Reading a PH domain surface: a nanobody case study

The target is the PH domain of pleckstrin homology domain-containing family J member 1 from zebrafish (Danio rerio). PH domains are best known for binding phosphoinositide lipids in membranes.

Target sequence: PTQRAAELGMRGPKKGDVVKKRFVKLIVNFLFYFRTDEDEPIGALLLEQCRVEREDLQVFSIVFLDEAERKYLFECDSQEQCAEWIDAIIKASY

The binder is a nanobody, a single antibody domain that recognizes its target mainly through three loops, CDR1 to CDR3.

Starting binder sequence: QVQLQESGGGLVQPGGSLRLSCAASGTILSDSVLGWYRQAPGKERELVASINRYGKEAYAESVEGRFTISRDNVKNTLYLQMNSLKPEDTAMYYCRDVYENSWGQGTQVTVSS

Predicted complex (target, then binder):
């Protein structure tokens, strides 16, 4: 079953990407993201070879340690939610 | 080009208040997550307060109840109201636009008797 799910702001790693609302689900070591009204995922992130960083009280990032060092930003609704997501992703990435 | 400029720092006695301002140009503050950070001599820069695009505020435990972050979208200005100031609040205070990773130059706050 889903370990954690919430609607978060999410920005992809490409220049020009903007923050958009996404429904984000953590399932085992995958982070799936969806448009808020849709059942089909836009994509998924495999949480391997990555690090989680706190960018702000309500923002965390996931940086993938590939040659491009892709960085995804996630905006939470509270600092508690941010801390909970960081902890969950760290645990899932082992 | 994004430019952030802090003002409002100064010398104040313990228990006093200050209001910091951060004027922005080249960006629309309501479209980002904004933060106030501080750095005391010999210490790492730390998060103090933030406000997201929807107006949700968050505070470090050390300042909660004493500091209030706010944003004036008409003036495109971020504020930090600091009340009940203590000597440990002494630091250089910076504003940051998190999505642009842009920082202001800082404004010094000194709390001493």
């Amino acid at each position: 079953p889903t370990q954690r799910a919430a609607e978060l702001g999410m920005r992809g790693p490409k220049k020009g990407d903007v923050v958009k609302k996404r429904f984000v689900k953590l399932i085992v070591n995958f982070l799936f993201y969806f448009r808020t009204d849709e059942d089909e995922p836009i994509g998924a992130l495999l949480l391997e070879q990555c690090r989680v960083e706190r960018e702000d009280l309500q923002v965390f990032s996931i940086v993938f340690l590939d040659e491009a060092e892709r960085k995804y930003l996630f905006e939470c609704d509270s600092q508690e939610q941010c801390a909970e997501w960081i902890d969950a992703i760290i645990k899932a990435s082992y | 080009q994004v430019q952030l400029q802090e003002s409002g720092g100064g010398l104040v006695q313990p228990g006093g208040s200050l209001r910091l301002s951060c004027a922005a140009s080249g960006t629309i503050l309501s479209d980002s997550v904004l933060g106030w950070y501080r750095q005391a001599p010999g210490k790492e820069r730390e998060l103090v307060a933030s406000i997201n695009r929807y107006g949700k505020e968050a505070y470090a435990e050390s300042v909660e109840g004493r500091f209030t972050i706010s944003r004036d979208n008409v003036k495109n200005t971020l504020y930090l109201q600091m009340n009940s100031l203590k000597p440990e609040d002494t630091a250089m205070y910076y504003c940051r636009d998190v999505y642009e990773n842009s920082w202001g130059q800082g404004t010094q706050v000194t709390v001493s008797s």

Residues are numbered sequentially along each chain shown, not by an antibody scheme. Structures and outcomes alike are computed, read from how a structure-prediction model judges each interface, and none is measured. Whether any of these designs binds in reality is unknown.

The site is a patch of neighboring strands and loops with a mixed character. Acidic side chains (the target's E55, D56, E75 and D77) sit among basic ones (R11, K20 and K21), with the hydrophobic V19, L57, V59 and L73 between them. In the starting model, CDR2 does much of the work. The binder's S50 hydrogen bonds to the target's D56 and Q58, R53 forms a salt bridge with E75, and A58 packs against L57, Q58 and Q79. From CDR3, R96 pairs with E55, while Y99 reaches V19 and E75. V33 in CDR1 and the framework residues Y37 and L47 complete the contact around D56.

Each variant below is built on the current lead and compared with it. A variant predicted to do better becomes the new lead; otherwise the lead stands.

Variant 1. The swap is K56F, in CDR2. In the starting design, K56 makes a backbone hydrogen bond to the target's Q58, and its side chain lies against D77. K56F is worth a look, because it is predicted to impair binding to the target. The starting design remains the lead. The model finds no placement of this variant that it trusts, so there are no new contacts to read. The swap exchanges a flexible, charged side chain for a flat aromatic one, but the contacts do not show why that should cost binding here.

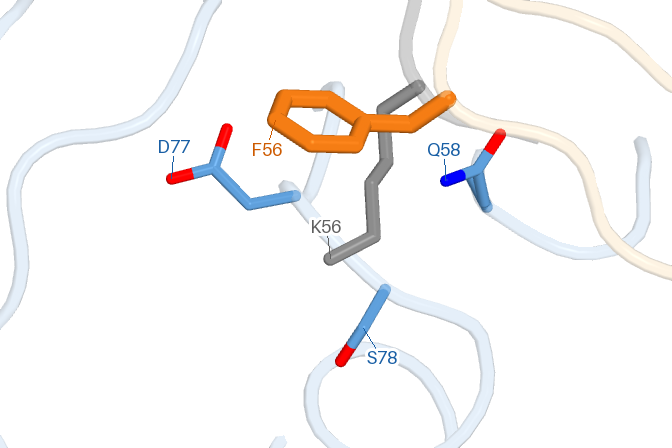
K56F in close-up, with the old side chain in gray, the new one in orange and the target's Q58, D77 and S78 in blue. The close-ups each come from a single predicted structure, whose polar contacts are dashed; the text goes by what most predictions agree on, which may be fewer bonds.

Variant 2. Four swaps come together: V33K in CDR1, S50N and R53V in CDR2, and Y99L in CDR3. V33 packs on the target's D56, V59 and E75. S50 hydrogen bonds to D56 and Q58. R53 touches V19 and forms the salt bridge with E75, and Y99 also packs on V19, hydrogen bonds to E75 and makes a backbone hydrogen bond to R11. For this binder, the four swaps together are predicted to hinder binding, and the lead is unchanged. No reliable arrangement of the complex emerges. One plausible factor is that R53V and Y99L both remove polar groups that engage E75, but the swaps were not separated, so none can be singled out.

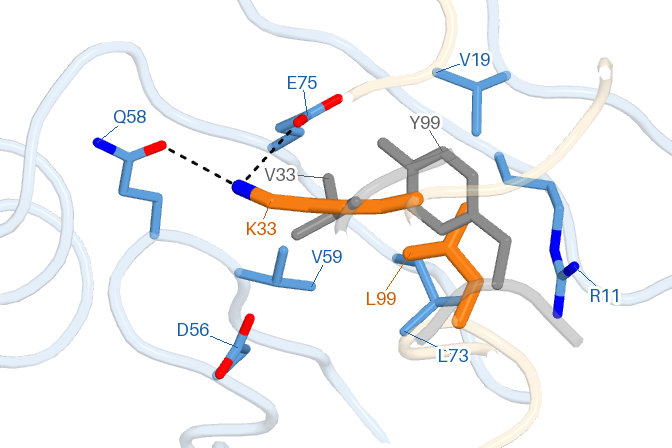
Close-up of V33K and Y99L, with the target's R11, V19, D56, Q58, V59, L73 and E75.

Variant 3. The swap is V98Y, in CDR3. V98 is a compact hydrophobic residue resting on the target's D56 and V59. Once evaluated, V98Y gives a binder predicted to bind more weakly than the current lead, which therefore stays. The modelled complex is too uncertain to assign contacts to Y98. Tyrosine is much larger than valine, so it may not fit here while the surrounding residues stay as they are.

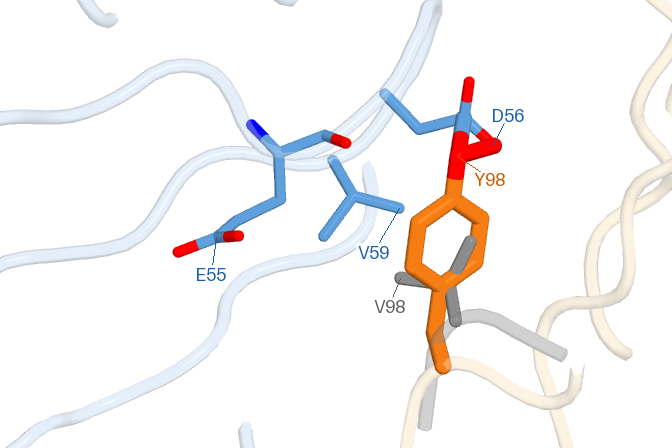
Close-up of V98Y beside the target's E55, D56 and V59.

Variant 4. The swap is K56Q, again at the CDR2 position whose backbone bonds to the target's Q58 and whose side chain lies on D77. K56Q is worth a look, because it is predicted to impair binding to the target. The starting design is still the lead. Once more the model commits to no dependable pose. Glutamine is polar but uncharged, so a lost attraction to the acidic D77 is conceivable, though without a pose the contacts cannot confirm it.

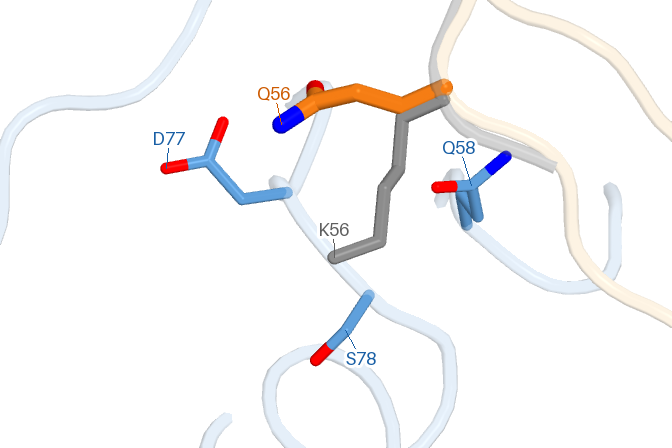
Close-up of K56Q near the target's Q58, D77 and S78.

Variant 5. Four swaps come together: R53T, E57Q and Y59N in CDR2, and V98Y in CDR3. R53 packs on the target's V19 and pairs with E75. E57 only grazes Q58, Y59 makes a backbone hydrogen bond to Q79, and V98 packs on D56 and V59. For this binder, the combination is predicted to help binding, and it becomes the new lead. T53 keeps V19 and hydrogen bonds to E75 through both backbone and side chain. Q57 remains at the margin, near Q58 and D77, and N59 keeps the backbone bond to Q79. Y98 now packs on E55 and L73. Elsewhere, the side chains of N52 and Y54 gain hydrogen bonds to the backbone of C76 and K21, and Y99 packs on R11. In exchange, V33 loses D56, and Y37 and R96 lose their bonds to the backbone of E55. The gain belongs to the set, since no single swap is isolated. V98Y alone fared worse on the starting design, which suggests that its effect depends on its surroundings.

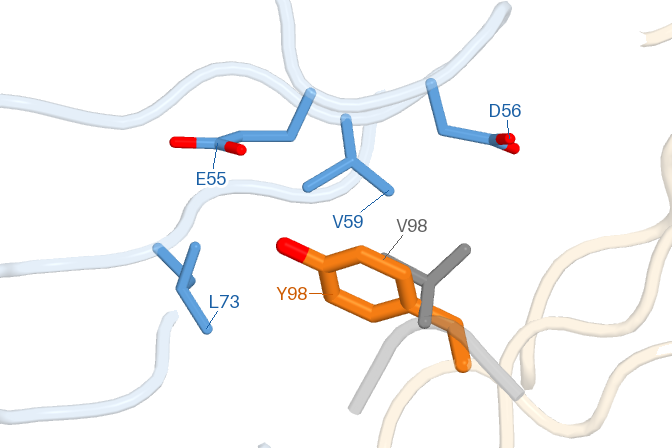
Close-up of V98Y within the four-swap variant, with the target's E55, D56, V59 and L73.

Variant 6. The swap is A58V, in CDR2. In the current lead, A58 packs on the target's L57 and Q58. Once evaluated, A58V gives a binder predicted to bind more weakly than the current lead, so A58 is kept. V58 still covers L57 and Q58 and adds Q79, while T53 gains packing on E75. The contact list therefore does not account for the loss. Valine's extra bulk may strain a tight spot.

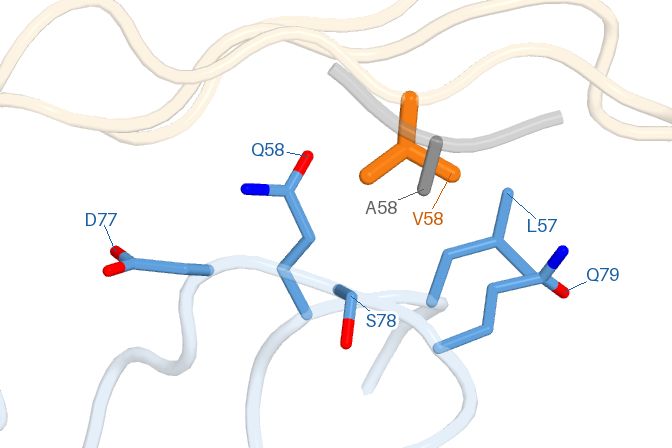
Close-up of A58V with the target's L57, Q58, D77, S78 and Q79.

Variant 7. The swap is Q57N, in CDR2. Q57 sits at the edge of the interface, making only marginal contact with the target's Q58 and D77. Q57N is worth a look, because it is predicted to improve binding to the target. It is carried forward as the new lead. N57 grazes the same two residues, so the contacts do not explain the gain.

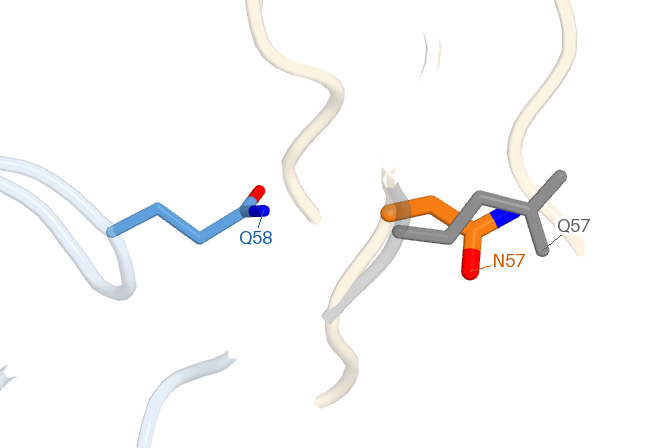
Close-up of Q57N beside the target's Q58.

Variant 8. The swap is Y54N, in CDR2. Y54 lays its ring against the target's K21 and hydrogen bonds to that residue's backbone. For this binder, Y54N is predicted to hinder binding severely, and Y54 stays in the lead. N54 hydrogen bonds to D77 instead, N52 does the same, and Y99 packs on V19. These new contacts do not make up for the loss, probably because asparagine has no aromatic surface to set against K21.

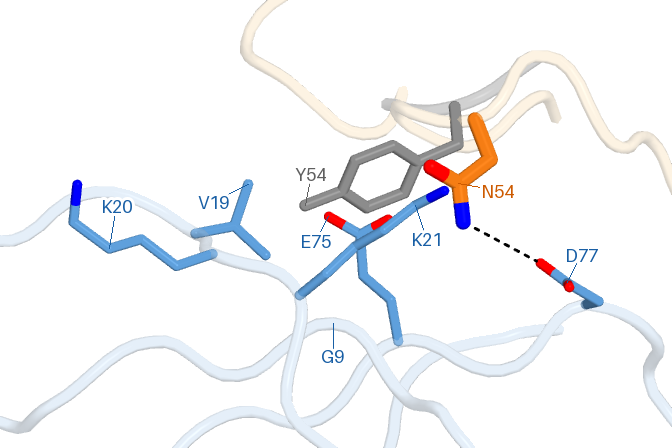
Close-up of Y54N with the target's G9, V19, K20, K21, E75 and D77.

Variant 9. The swap is S50G, in CDR2. S50 hydrogen bonds to the target's D56 and Q58 and packs on L57. Once evaluated, S50G gives a binder predicted to bind more weakly than the current lead, which is retained. G50 keeps only glancing contact with L57 and Q58. Glycine has no side chain with which to replace the serine hydroxyl, and the lost hydrogen bonds are the likely cause.

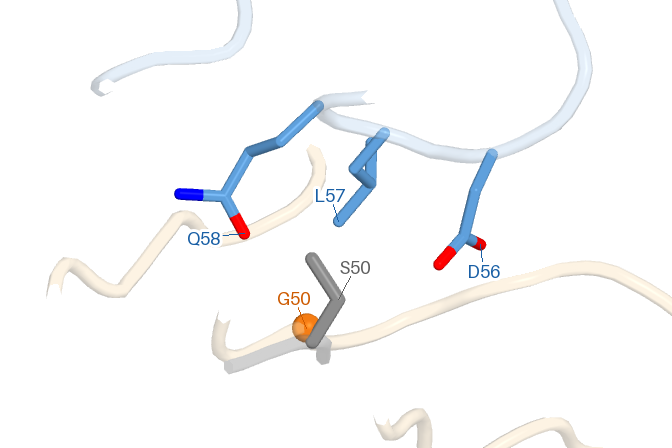
Close-up of S50G with the target's D56, L57 and Q58.

Variant 10. The swap is A58N, at the position where alanine packs on the target's L57 and Q58. A58N is worth a look, because it is predicted to impair binding to the target greatly. The lead keeps A58. The model no longer places the complex with any assurance. Asparagine is both larger and more polar than alanine, which probably suits a close contact with L57 poorly.

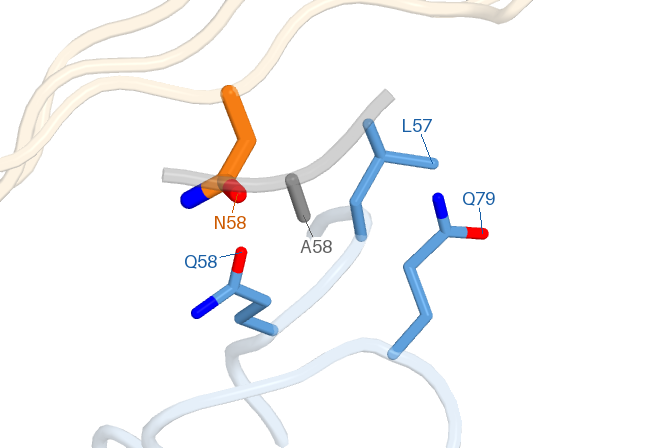
Close-up of A58N with the target's L57, Q58 and Q79.

Variant 11. The swap is K56F, now made on the current lead rather than on the starting design. K56 again makes its backbone hydrogen bond to the target's Q58 and rests on D77. For this binder, K56F is predicted to help binding by a large margin, and it becomes the new lead. F56 keeps both contacts, while A58 gains packing on Q79 and Y99 on V19. The aromatic ring may offer a broader packing surface than lysine. Since the same swap fared worse on the starting design, its benefit appears to depend on the changes made since.

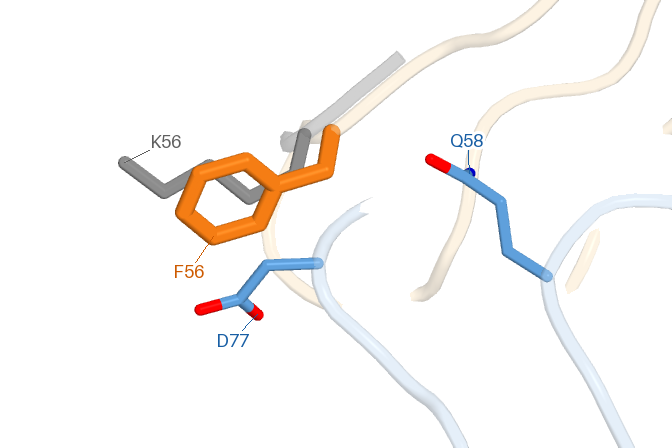
Close-up of K56F on the later lead, with the target's Q58 and D77.

Variant 12. The swap is N52G, in CDR2. The side chain of N52 hydrogen bonds to the backbone of the target's C76. Once evaluated, N52G gives a binder predicted to bind far more weakly than the current lead, and N52 is kept. No trustworthy pose remains. Glycine cannot make a side-chain hydrogen bond, so losing the link to C76 is a likely contributor.

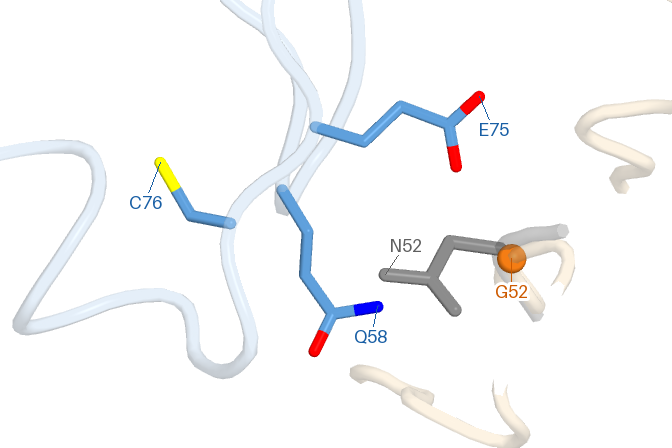
N52G laid onto the earlier design's pose, with the target's Q58, E75 and C76.

Variant 13. The swap is Y54W, in CDR2. Y54 now packs on the target's G9, V19 and K21 and hydrogen bonds to the backbone of K21. Y54W is worth a look, because it is predicted not to move binding to the target. The lead keeps Y54. W54 packs on G9, V19 and K21 and adds K20 and E75, but the hydrogen bond is gone. The larger aromatic surface plausibly offsets that loss.

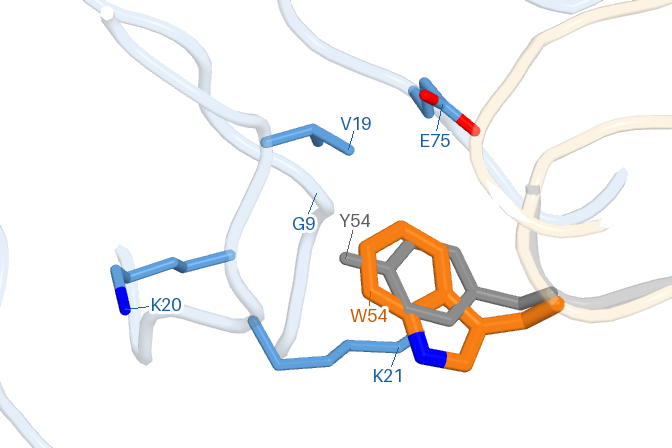
Close-up of Y54W with the target's G9, V19, K20, K21 and E75.

Variant 14. The swap is N57S, in CDR2. N57 brushes the target's Q58 and little else. For this binder, N57S is predicted to be binding-neutral, and the lead is unchanged. S57 has the same marginal contact, so there was probably little to lose.

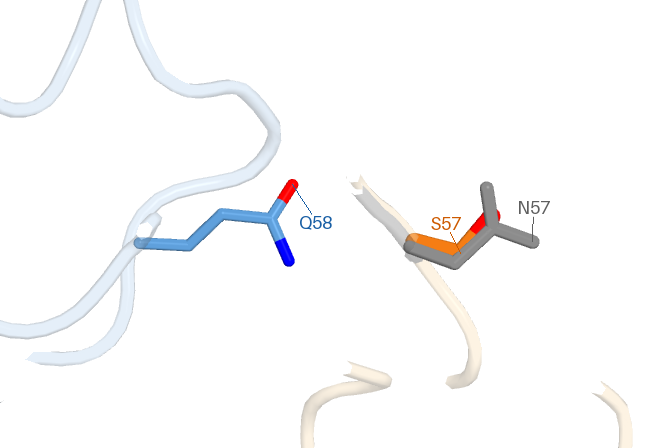
Close-up of N57S beside the target's Q58.

Variant 15. Four swaps come together: N52R, Y54N and F56K in CDR2, and Y98V in CDR3. N52 bonds to the backbone of the target's C76. Y54 packs on G9, V19 and K21 and bonds to the backbone of K21. F56 packs on D77 and makes its backbone bond to Q58, and Y98 packs on E55 and L73 with a hydrogen bond to E55. Once evaluated, the combination gives a binder predicted to bind far more weakly than the current lead, which stands. The model offers no credible pose. Y54N was also harmful alone on an earlier lead, so it may contribute, but the shares of the four cannot be separated.

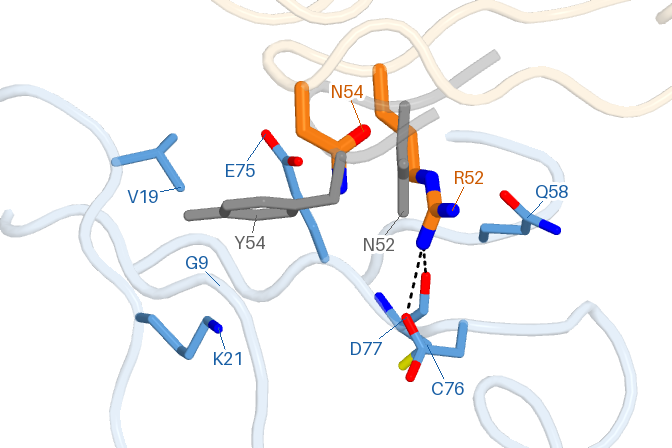
Close-up of N52R and Y54N with the target's G9, V19, K21, Q58, E75, C76 and D77.

Variant 16. The swap is Y99R, in CDR3. Y99 packs on the target's R11, V19, L73 and E75 and hydrogen bonds to E75. Y99R is worth a look, because it is predicted to impair binding to the target greatly. Y99 remains in the lead. The complex loses any well-defined placement. Arginine brings a positive charge close to the target's own R11, and that repulsion may be part of the cause.

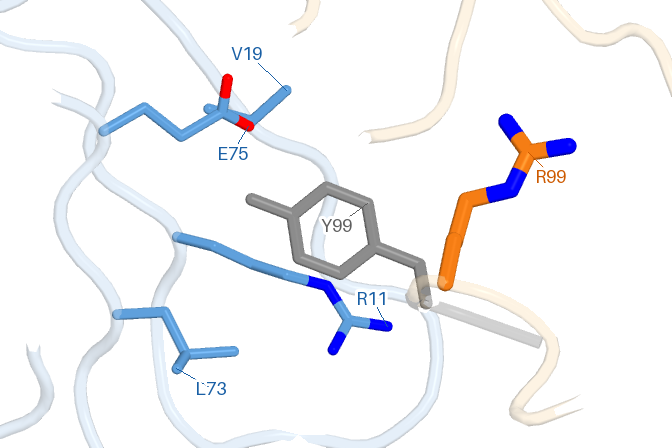
Y99R laid onto the earlier design's pose, with the target's R11, V19, L73 and E75.

The overall best by prediction is the lead set by variant 11. It differs from the starting design by R53T, K56F, E57N, Y59N and V98Y, and its modelled interface is well defined.

Final binder sequence: QVQLQESGGGLVQPGGSLRLSCAASGTILSDSVLGWYRQAPGKERELVASINTYGFNANAESVEGRFTISRDNVKNTLYLQMNSLKPEDTAMYYCRDYYENSWGQGTQVTVSS

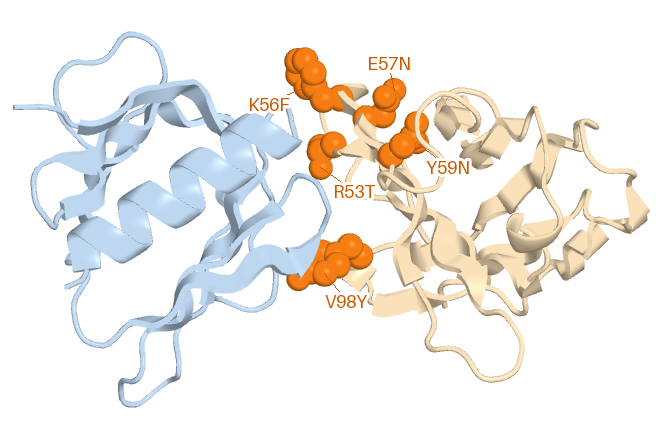
The whole final complex, with the target in pale blue, the binder in pale orange and the side chains that differ from the start as orange spheres.

What does this target want from a binder? The predictions favor a CDR2 that combines aromatic packing with small polar contacts. Position 54 needs a large aromatic residue against the target's G9, V19 and K21: tyrosine and tryptophan fare alike, while asparagine is costly. Position 52 favors asparagine, which reaches the backbone of C76, and glycine there is to be avoided. Position 50 favors serine over glycine, for its hydrogen bonding near D56. Position 58 should stay small, since both valine and asparagine do worse than alanine.

Position 56 depends on context. Phenylalanine is favored on the later lead but not on the starting design, where glutamine also did worse than lysine. Position 57 is peripheral. Asparagine is favored over glutamine there and serine matches it, for reasons the contacts do not reveal.

In CDR3, position 99 favors tyrosine, which joins R11, V19, L73 and E75, and arginine is to be avoided. Tyrosine at 98 belongs to the best design, but it did worse when introduced alone at the start, so it should be judged together with its neighbors. T53 and N59 also arrived in a group. T53 makes attractive contacts with V19 and E75, and N59 keeps a backbone bond to Q79, yet their separate worth remains untested.